Interviewer: What surface of the target does this binder cover?

Designer: The target is a RelE/StbE family addiction module toxin from Ligilactobacillus salivarius. The binder, a 90-residue miniprotein, covers an exposed strand edge and the neighbouring helices, where charged and hydrophobic side chains mix. All structures and binding outcomes here are computed, and confirming them would take experiments.

Interviewer: The target sequence is: MEEYKVIIGREYIQDYEDLELYLANSSMYESNRKKILDLIDRDLDRLKTSPYIGARLDSRISIPNDYRYLVSGDYLQFYKISNNVVKVYRLVYAKSDYLTTLRL

The starting binder is: DNSDFVPIPVVRQIQRKFSLLRQLADAVVAGDDERAGEVIEQIKETDARILSEVVANDGEHVLALIKEGLDEQFAKAAKVLVEAMEKQNN

Each design is compared with the best so far, which we call the reference. After the binder edit R22G, how well does it bind?

Designer: Probably less well than before. R22, in the binder's first helix, forms salt bridges with target E17 and E20. Glycine removes the side chain and tends to destabilise helices, and either effect could matter. This design has no reliable predicted pose to tell them apart.

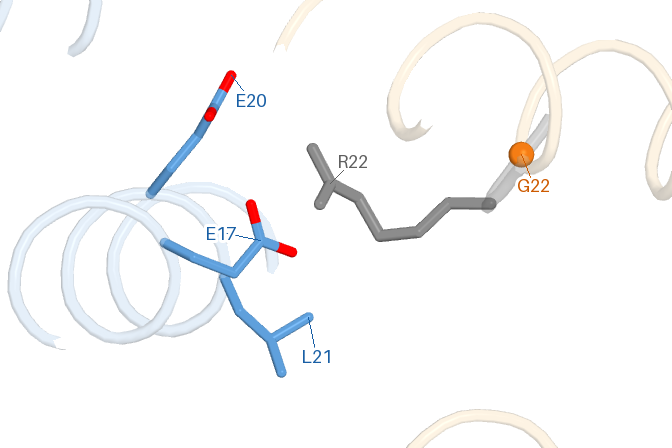
R22G overlaid on the reference pose near target E17, E20 and L21, with the old side chain gray, the new residue orange and target residues blue. The close-ups each come from a single predicted structure, whose polar contacts are dashed; some don't hold up in repeat predictions, and the text doesn't count them.

Interviewer: Does the design with D4E and E72R hold on to the target more tightly?

Designer: Seemingly not; its predicted grip stays similar. In the binder's opening loop, E4 keeps the backbone hydrogen bond and salt bridge to target R10. In the third helix, R72 rests against target Q14 and pairs with E17, but binder R22 loses its salt bridges. Gains and losses may cancel.

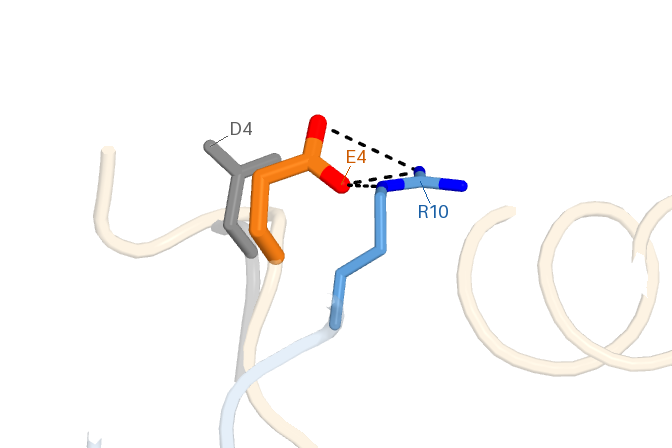
The D4E edit beside target R10.

Interviewer: Does E72D give better affinity than the reference has?

Designer: No, predicted affinity is about equal. Binder E72 only grazes target Q14, whereas the shorter aspartate hydrogen-bonds to it and forms a salt bridge with target R10. Target E17 meanwhile gains a hydrogen bond from binder Q73 and loses its bridge to binder R22. These exposed polar contacts seem to rearrange without net benefit.

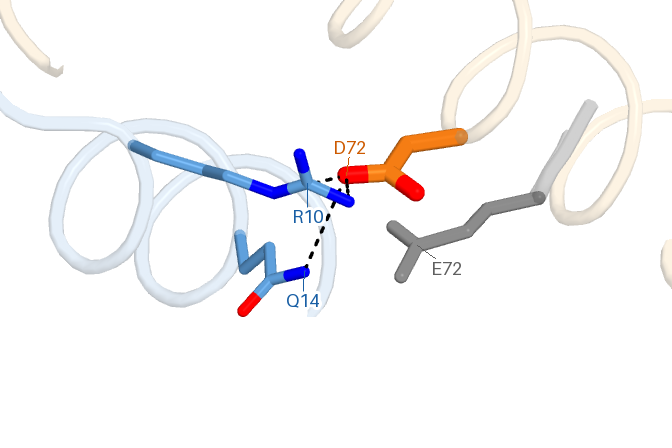
The E72D edit with target R10 and Q14.

Interviewer: For R22K, in which direction does binding move, if any?

Designer: Downward: binding is predicted to deteriorate. Lysine keeps the positive charge that faces target E17 and E20 in the reference, yet no dependable complex emerges. Charge alone is apparently insufficient here, and the shape of the side chain may matter.

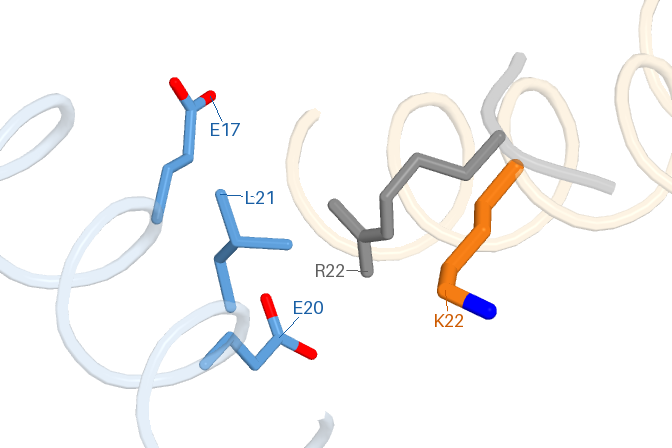
The R22K edit with target E17, E20 and L21.

Interviewer: True or false: the D1N design binds less tightly than the reference.

Designer: False; modelled binding is roughly equal. The binder's first residue goes from a backbone hydrogen bond with target K87 to a glancing touch, and binder N2 slips off target I7. Chain ends are often mobile, which may make such contacts cheap to lose.

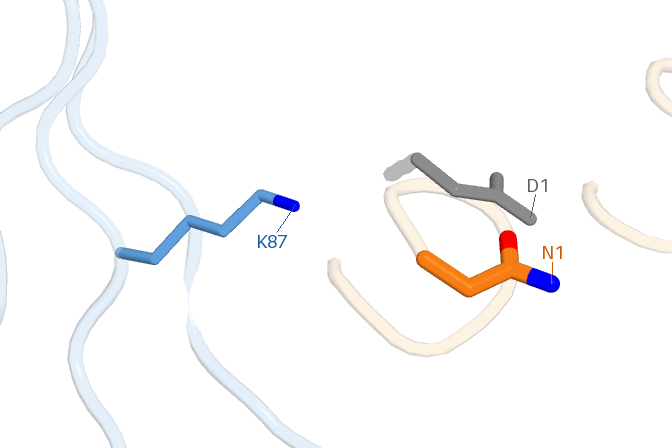
The D1N edit beside target K87.

Interviewer: Are F5I and Q73F together favourable or unfavourable for binding?

Designer: Unfavourable, by prediction, with no trustworthy pose. In the reference, F5 on the binder's strand lies against target I7, I8, G9, K87 and Y89, while Q73 in the third helix meets target E17. Isoleucine may cover that broad patch less well than a ring, but the paired edits prevent assigning blame.

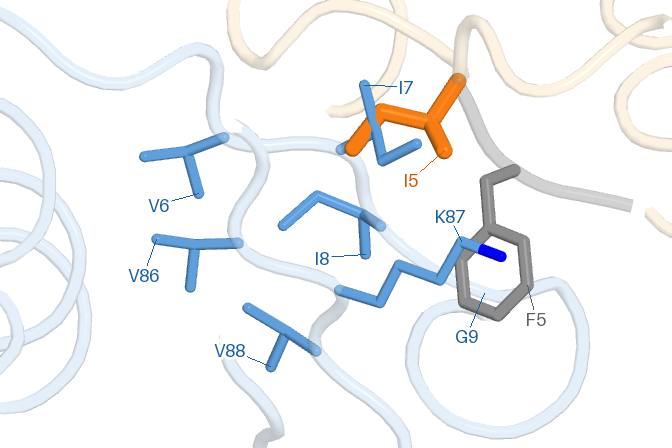
F5I overlaid on the reference pose, with target V6, I7, I8, G9, V86, K87 and V88.

Interviewer: After F5Y and E72K, how well does the binder bind?

Designer: Probably less well than the reference, and its placement is uncertain. Tyrosine keeps the ring but adds a hydroxyl that may not suit the patch around target I7 and Y89. Lysine reverses a charge near target Q14 and the positive R10. Either edit could be responsible.

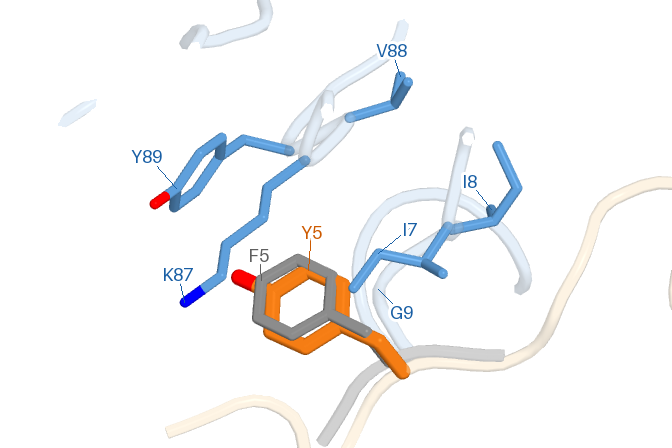
The F5Y edit among target I7, I8, G9, K87, V88 and Y89.

Interviewer: Does the E68D design hold on more tightly?

Designer: Seemingly not; the computed grip is much the same. E68, in the binder's third helix, reaches target R10 to form a salt bridge. Aspartate is a carbon shorter and makes no lasting contact with the target, which suggests that this bridge contributes little.

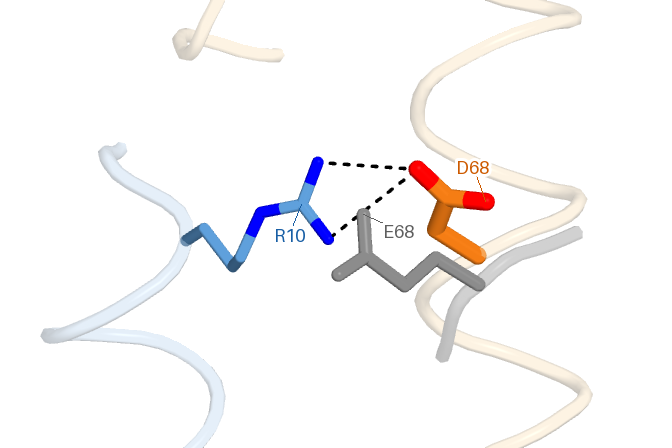
The E68D edit beside target R10.

Interviewer: Does D4A give better affinity than the reference has?

Designer: No, about equal affinity is expected. Binder D4 has a backbone hydrogen bond and a salt bridge with target R10, whereas alanine only brushes target I8, G9 and R10. The acidic side chain therefore looks dispensable.

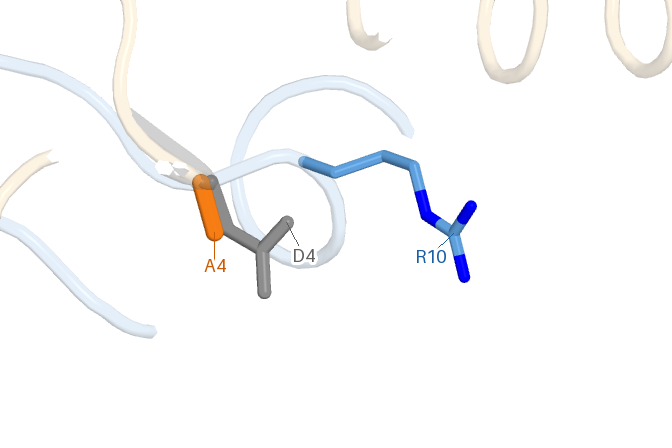
The D4A edit beside target R10.

Interviewer: Which way, if either, does V6E move binding?

Designer: Downward: predicted binding weakens, and no clear pose emerges. Binder V6 pairs its backbone with target I8 and lays its side chain against target I13. Glutamate would bring a charge to these hydrophobic residues and suits strands less well than valine, either of which could disturb the pairing.

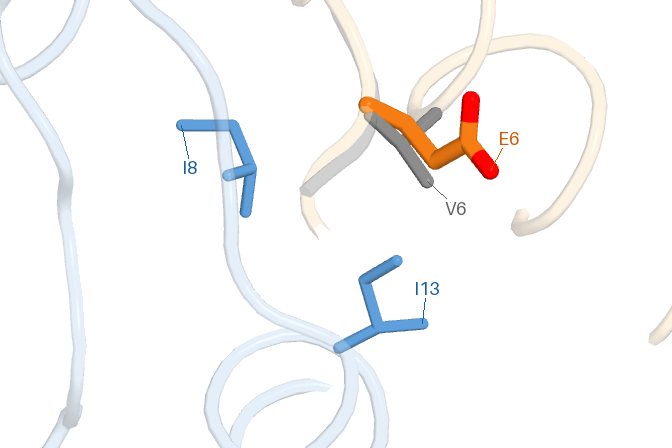
The binder's V6E edit with target I8 and I13.

Interviewer: True or false: the R22H design binds less tightly than the reference.

Designer: False; predicted binding is roughly equal. Histidine gives up the salt bridges to target E17 and E20 and finds no stable replacement, so those bridges appear unnecessary. The contacts do not explain why histidine is tolerated when lysine is not.

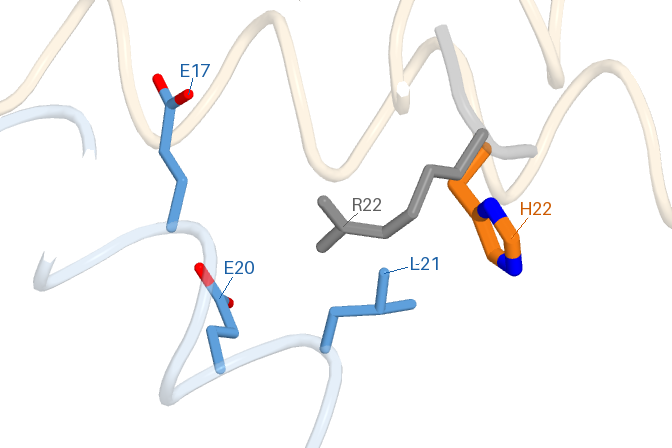
The R22H edit with target E17, E20 and L21.

Interviewer: Is F5T favourable or unfavourable for binding?

Designer: Unfavourable in the prediction, which cannot place the binder reliably. Small, polar threonine probably cannot replace the ring spanning target I7, G9 and Y89. This design isolates binder position 5, so it supports the importance of phenylalanine more directly than the paired edits do.

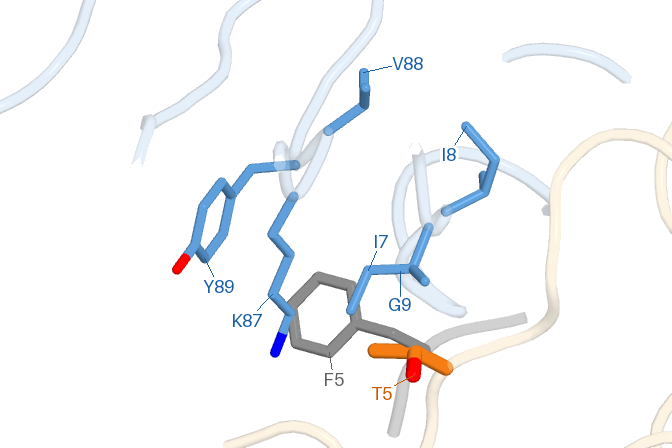
The F5T edit among target I7, I8, G9, K87, V88 and Y89.

Interviewer: After D4G, how well does the binder bind?

Designer: Probably better than before, and this design becomes the reference. Glycine loses the salt bridge to target R10 but keeps the backbone hydrogen bond. Binder E72 now pairs with that arginine, and binder N2 settles against target K87. Since alanine brings no such gain, glycine's backbone freedom may be what helps the loop fit.

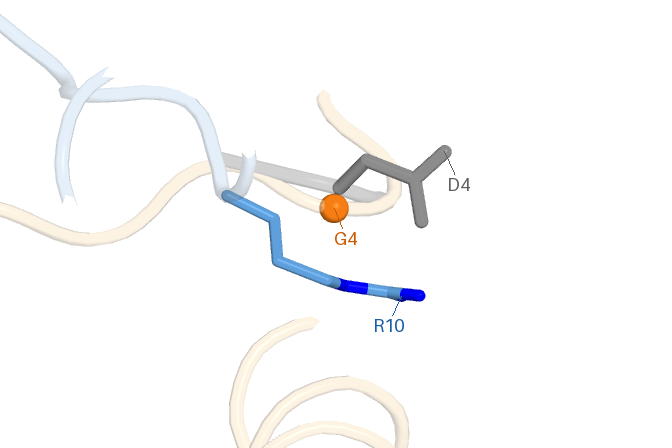
The D4G edit beside target R10.

Interviewer: With D4G carried forward, does adding R22L tighten the hold on the target?

Designer: Seemingly yes, and by a large predicted margin, so R22L joins the reference. In place of salt bridges to target E17 and E20, leucine lies against target E20 and L21. Binder V6 also regains the contact with target I13 that it loses with D4G. Although this target helix is acidic, L21 and the carbon stem of E20 offer a nonpolar surface, and burying it plausibly pays more than exposed charge pairs do.

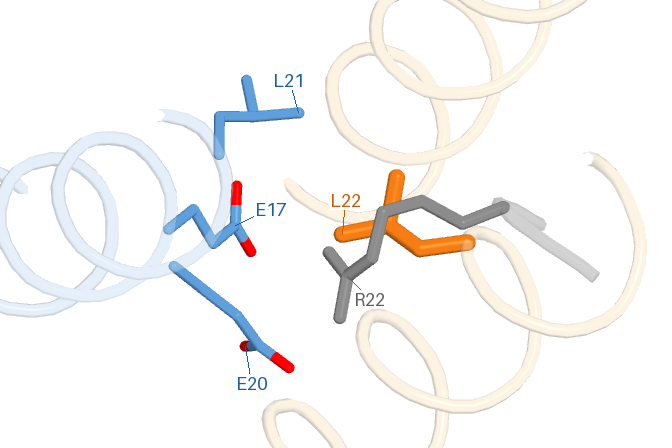
The R22L edit with target E17, E20 and L21.

Interviewer: Does the binder edit V6L give better affinity than this reference has?

Designer: No, poorer affinity is predicted, so the reference stands. Leucine keeps the backbone hydrogen bond to target I8 but loses valine's contact with target I13. Valine branches close to the backbone, which may suit this strand better even though both residues are hydrophobic.

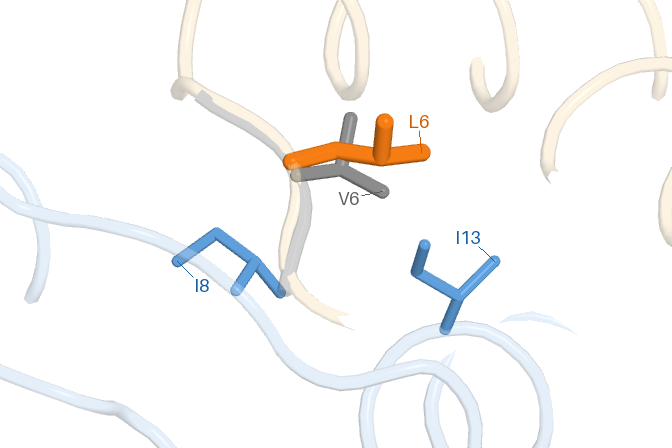
The binder's V6L edit with target I8 and I13.

Interviewer: For I8L in the binder, what is the direction of any change?

Designer: Upward: computed binding improves, and the edit is kept. At the start of the first helix, leucine retains isoleucine's backbone hydrogen bond to target V6 and its packing against target V6 and I8. It loses contact with target L44 and K48, so the contacts do not explain the gain. Leucine's greater preference for helices is one possibility.

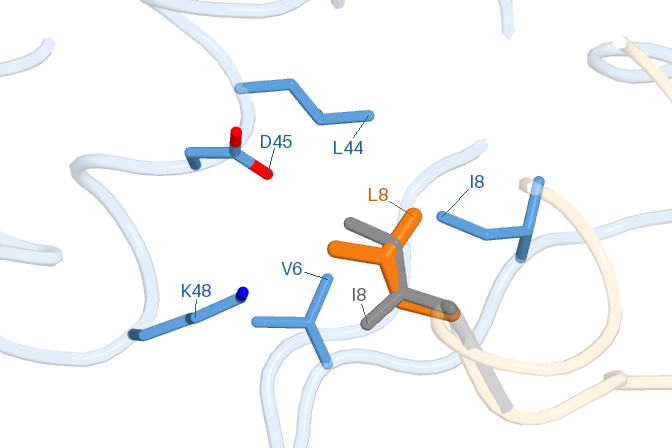
The binder's I8L edit with target V6, I8, L44, D45 and K48.

Interviewer: True or false: the design with N2D and V11G binds less tightly than the reference.

Designer: True, it is predicted to bind far less tightly, and neither edit is kept. Binder D2 gains a salt bridge with target K87. But binder V11 nestles against target I8 and I13, whereas glycine scarcely reaches the former, and several polar contacts vanish elsewhere. A cavity and a less stable first helix are plausible causes, though neither edit appears alone.

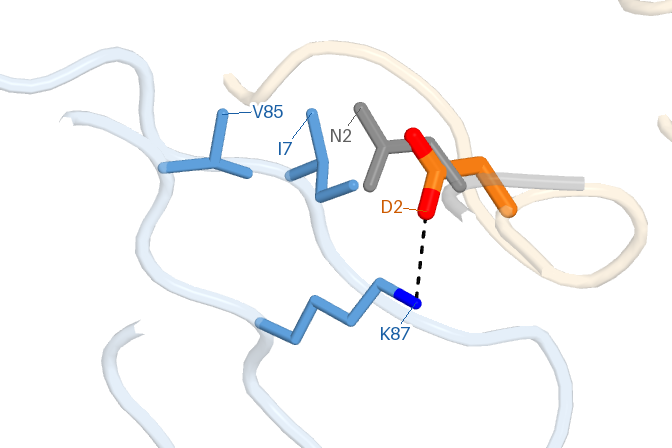
The N2D edit with target I7, V85 and K87.

Interviewer: Are V6L and G69I together favourable or unfavourable?

Designer: Favourable, according to the prediction, and both enter the reference. G69 in the binder's third helix hardly meets target R10, while isoleucine fits against both R10 and I13. Binder L6 again keeps its backbone bond and loses target I13. Because V6L alone fares worse on an earlier reference, G69I probably supplies the gain, perhaps by covering I13, although the edits may depend on each other.

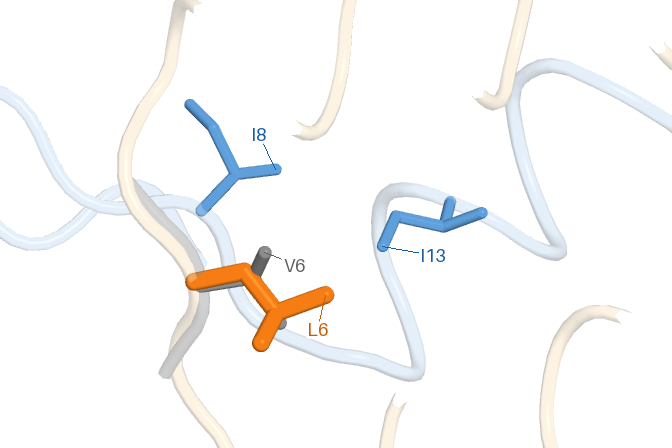
The binder's V6L edit beside target I8 and I13.

Interviewer: After L6M and F18K, how well does the binder bind?

Designer: Probably far less well than before, so the reference stays. Binder M6 keeps the backbone pairing and reaches target I13. In the first helix, K18 trades phenylalanine's packing against target E17 and L21 for a salt bridge with E20. Binder Q15 also leaves target Y16, and binder S19 loses its hydrogen bond to target E20. I suspect the missing ring, but methionine's part cannot be separated.

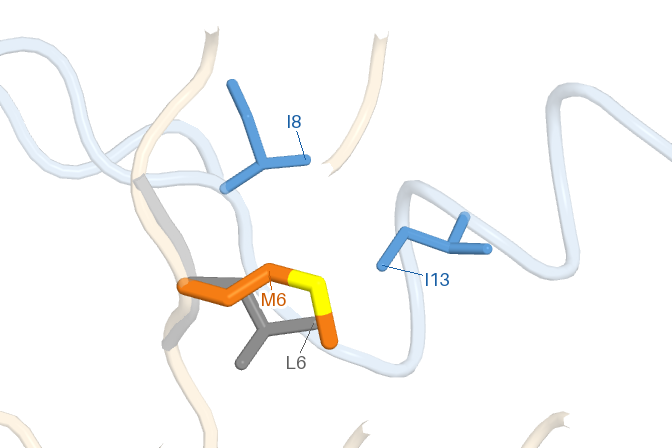
The L6M edit with target I8 and I13.

Interviewer: Which design comes out best overall?

Designer: The one carrying D4G, V6L, I8L, R22L and G69I. It is predicted to bind far better than the start, and its interface is modelled with confidence.

Its sequence is: DNSGFLPLPVVRQIQRKFSLLLQLADAVVAGDDERAGEVIEQIKETDARILSEVVANDGEHVLALIKEILDEQFAKAAKVLVEAMEKQNN

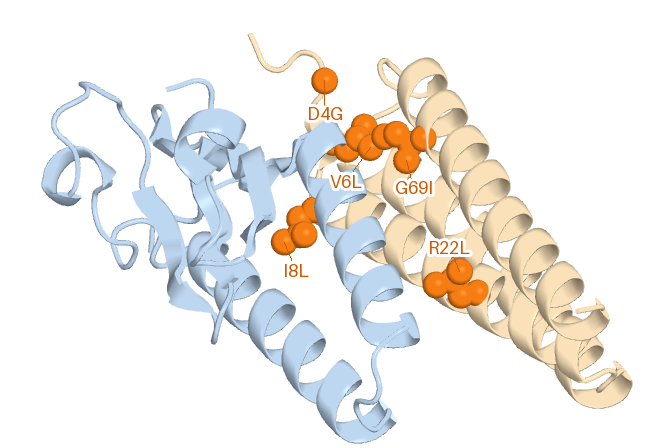
The whole final complex, with the target pale blue, the binder pale orange and side chains that differ from the start as orange spheres.

Interviewer: What does this target want from a binder?

Designer: The predictions favour backbone pairing along the target's strand edge, supported by hydrophobic side chains. Binder positions 4, 6 and 8 hydrogen-bond to the backbones of target R10, I8 and V6, respectively. Glycine is preferred at 4, phenylalanine at 5 and leucine at 8. Position 6 seems to need a nonpolar residue, with valine ahead of leucine in the direct comparison.

Against the target's helix, they favour nonpolar cover for I13 and L21. The clearest case is leucine at binder position 22, while support for binder V11, F18 and I69 comes from paired edits. Salt bridges to target R10, E17, D18 and D45 surround this core, but those that the edits add or remove are poor guides to predicted affinity.

The predictions argue against replacing the binder's F5, putting glutamate at 6, or using glycine or lysine at 22. Less certainly, they also disfavour stripping the side chain from 11 or exchanging the ring at 18 for a charge.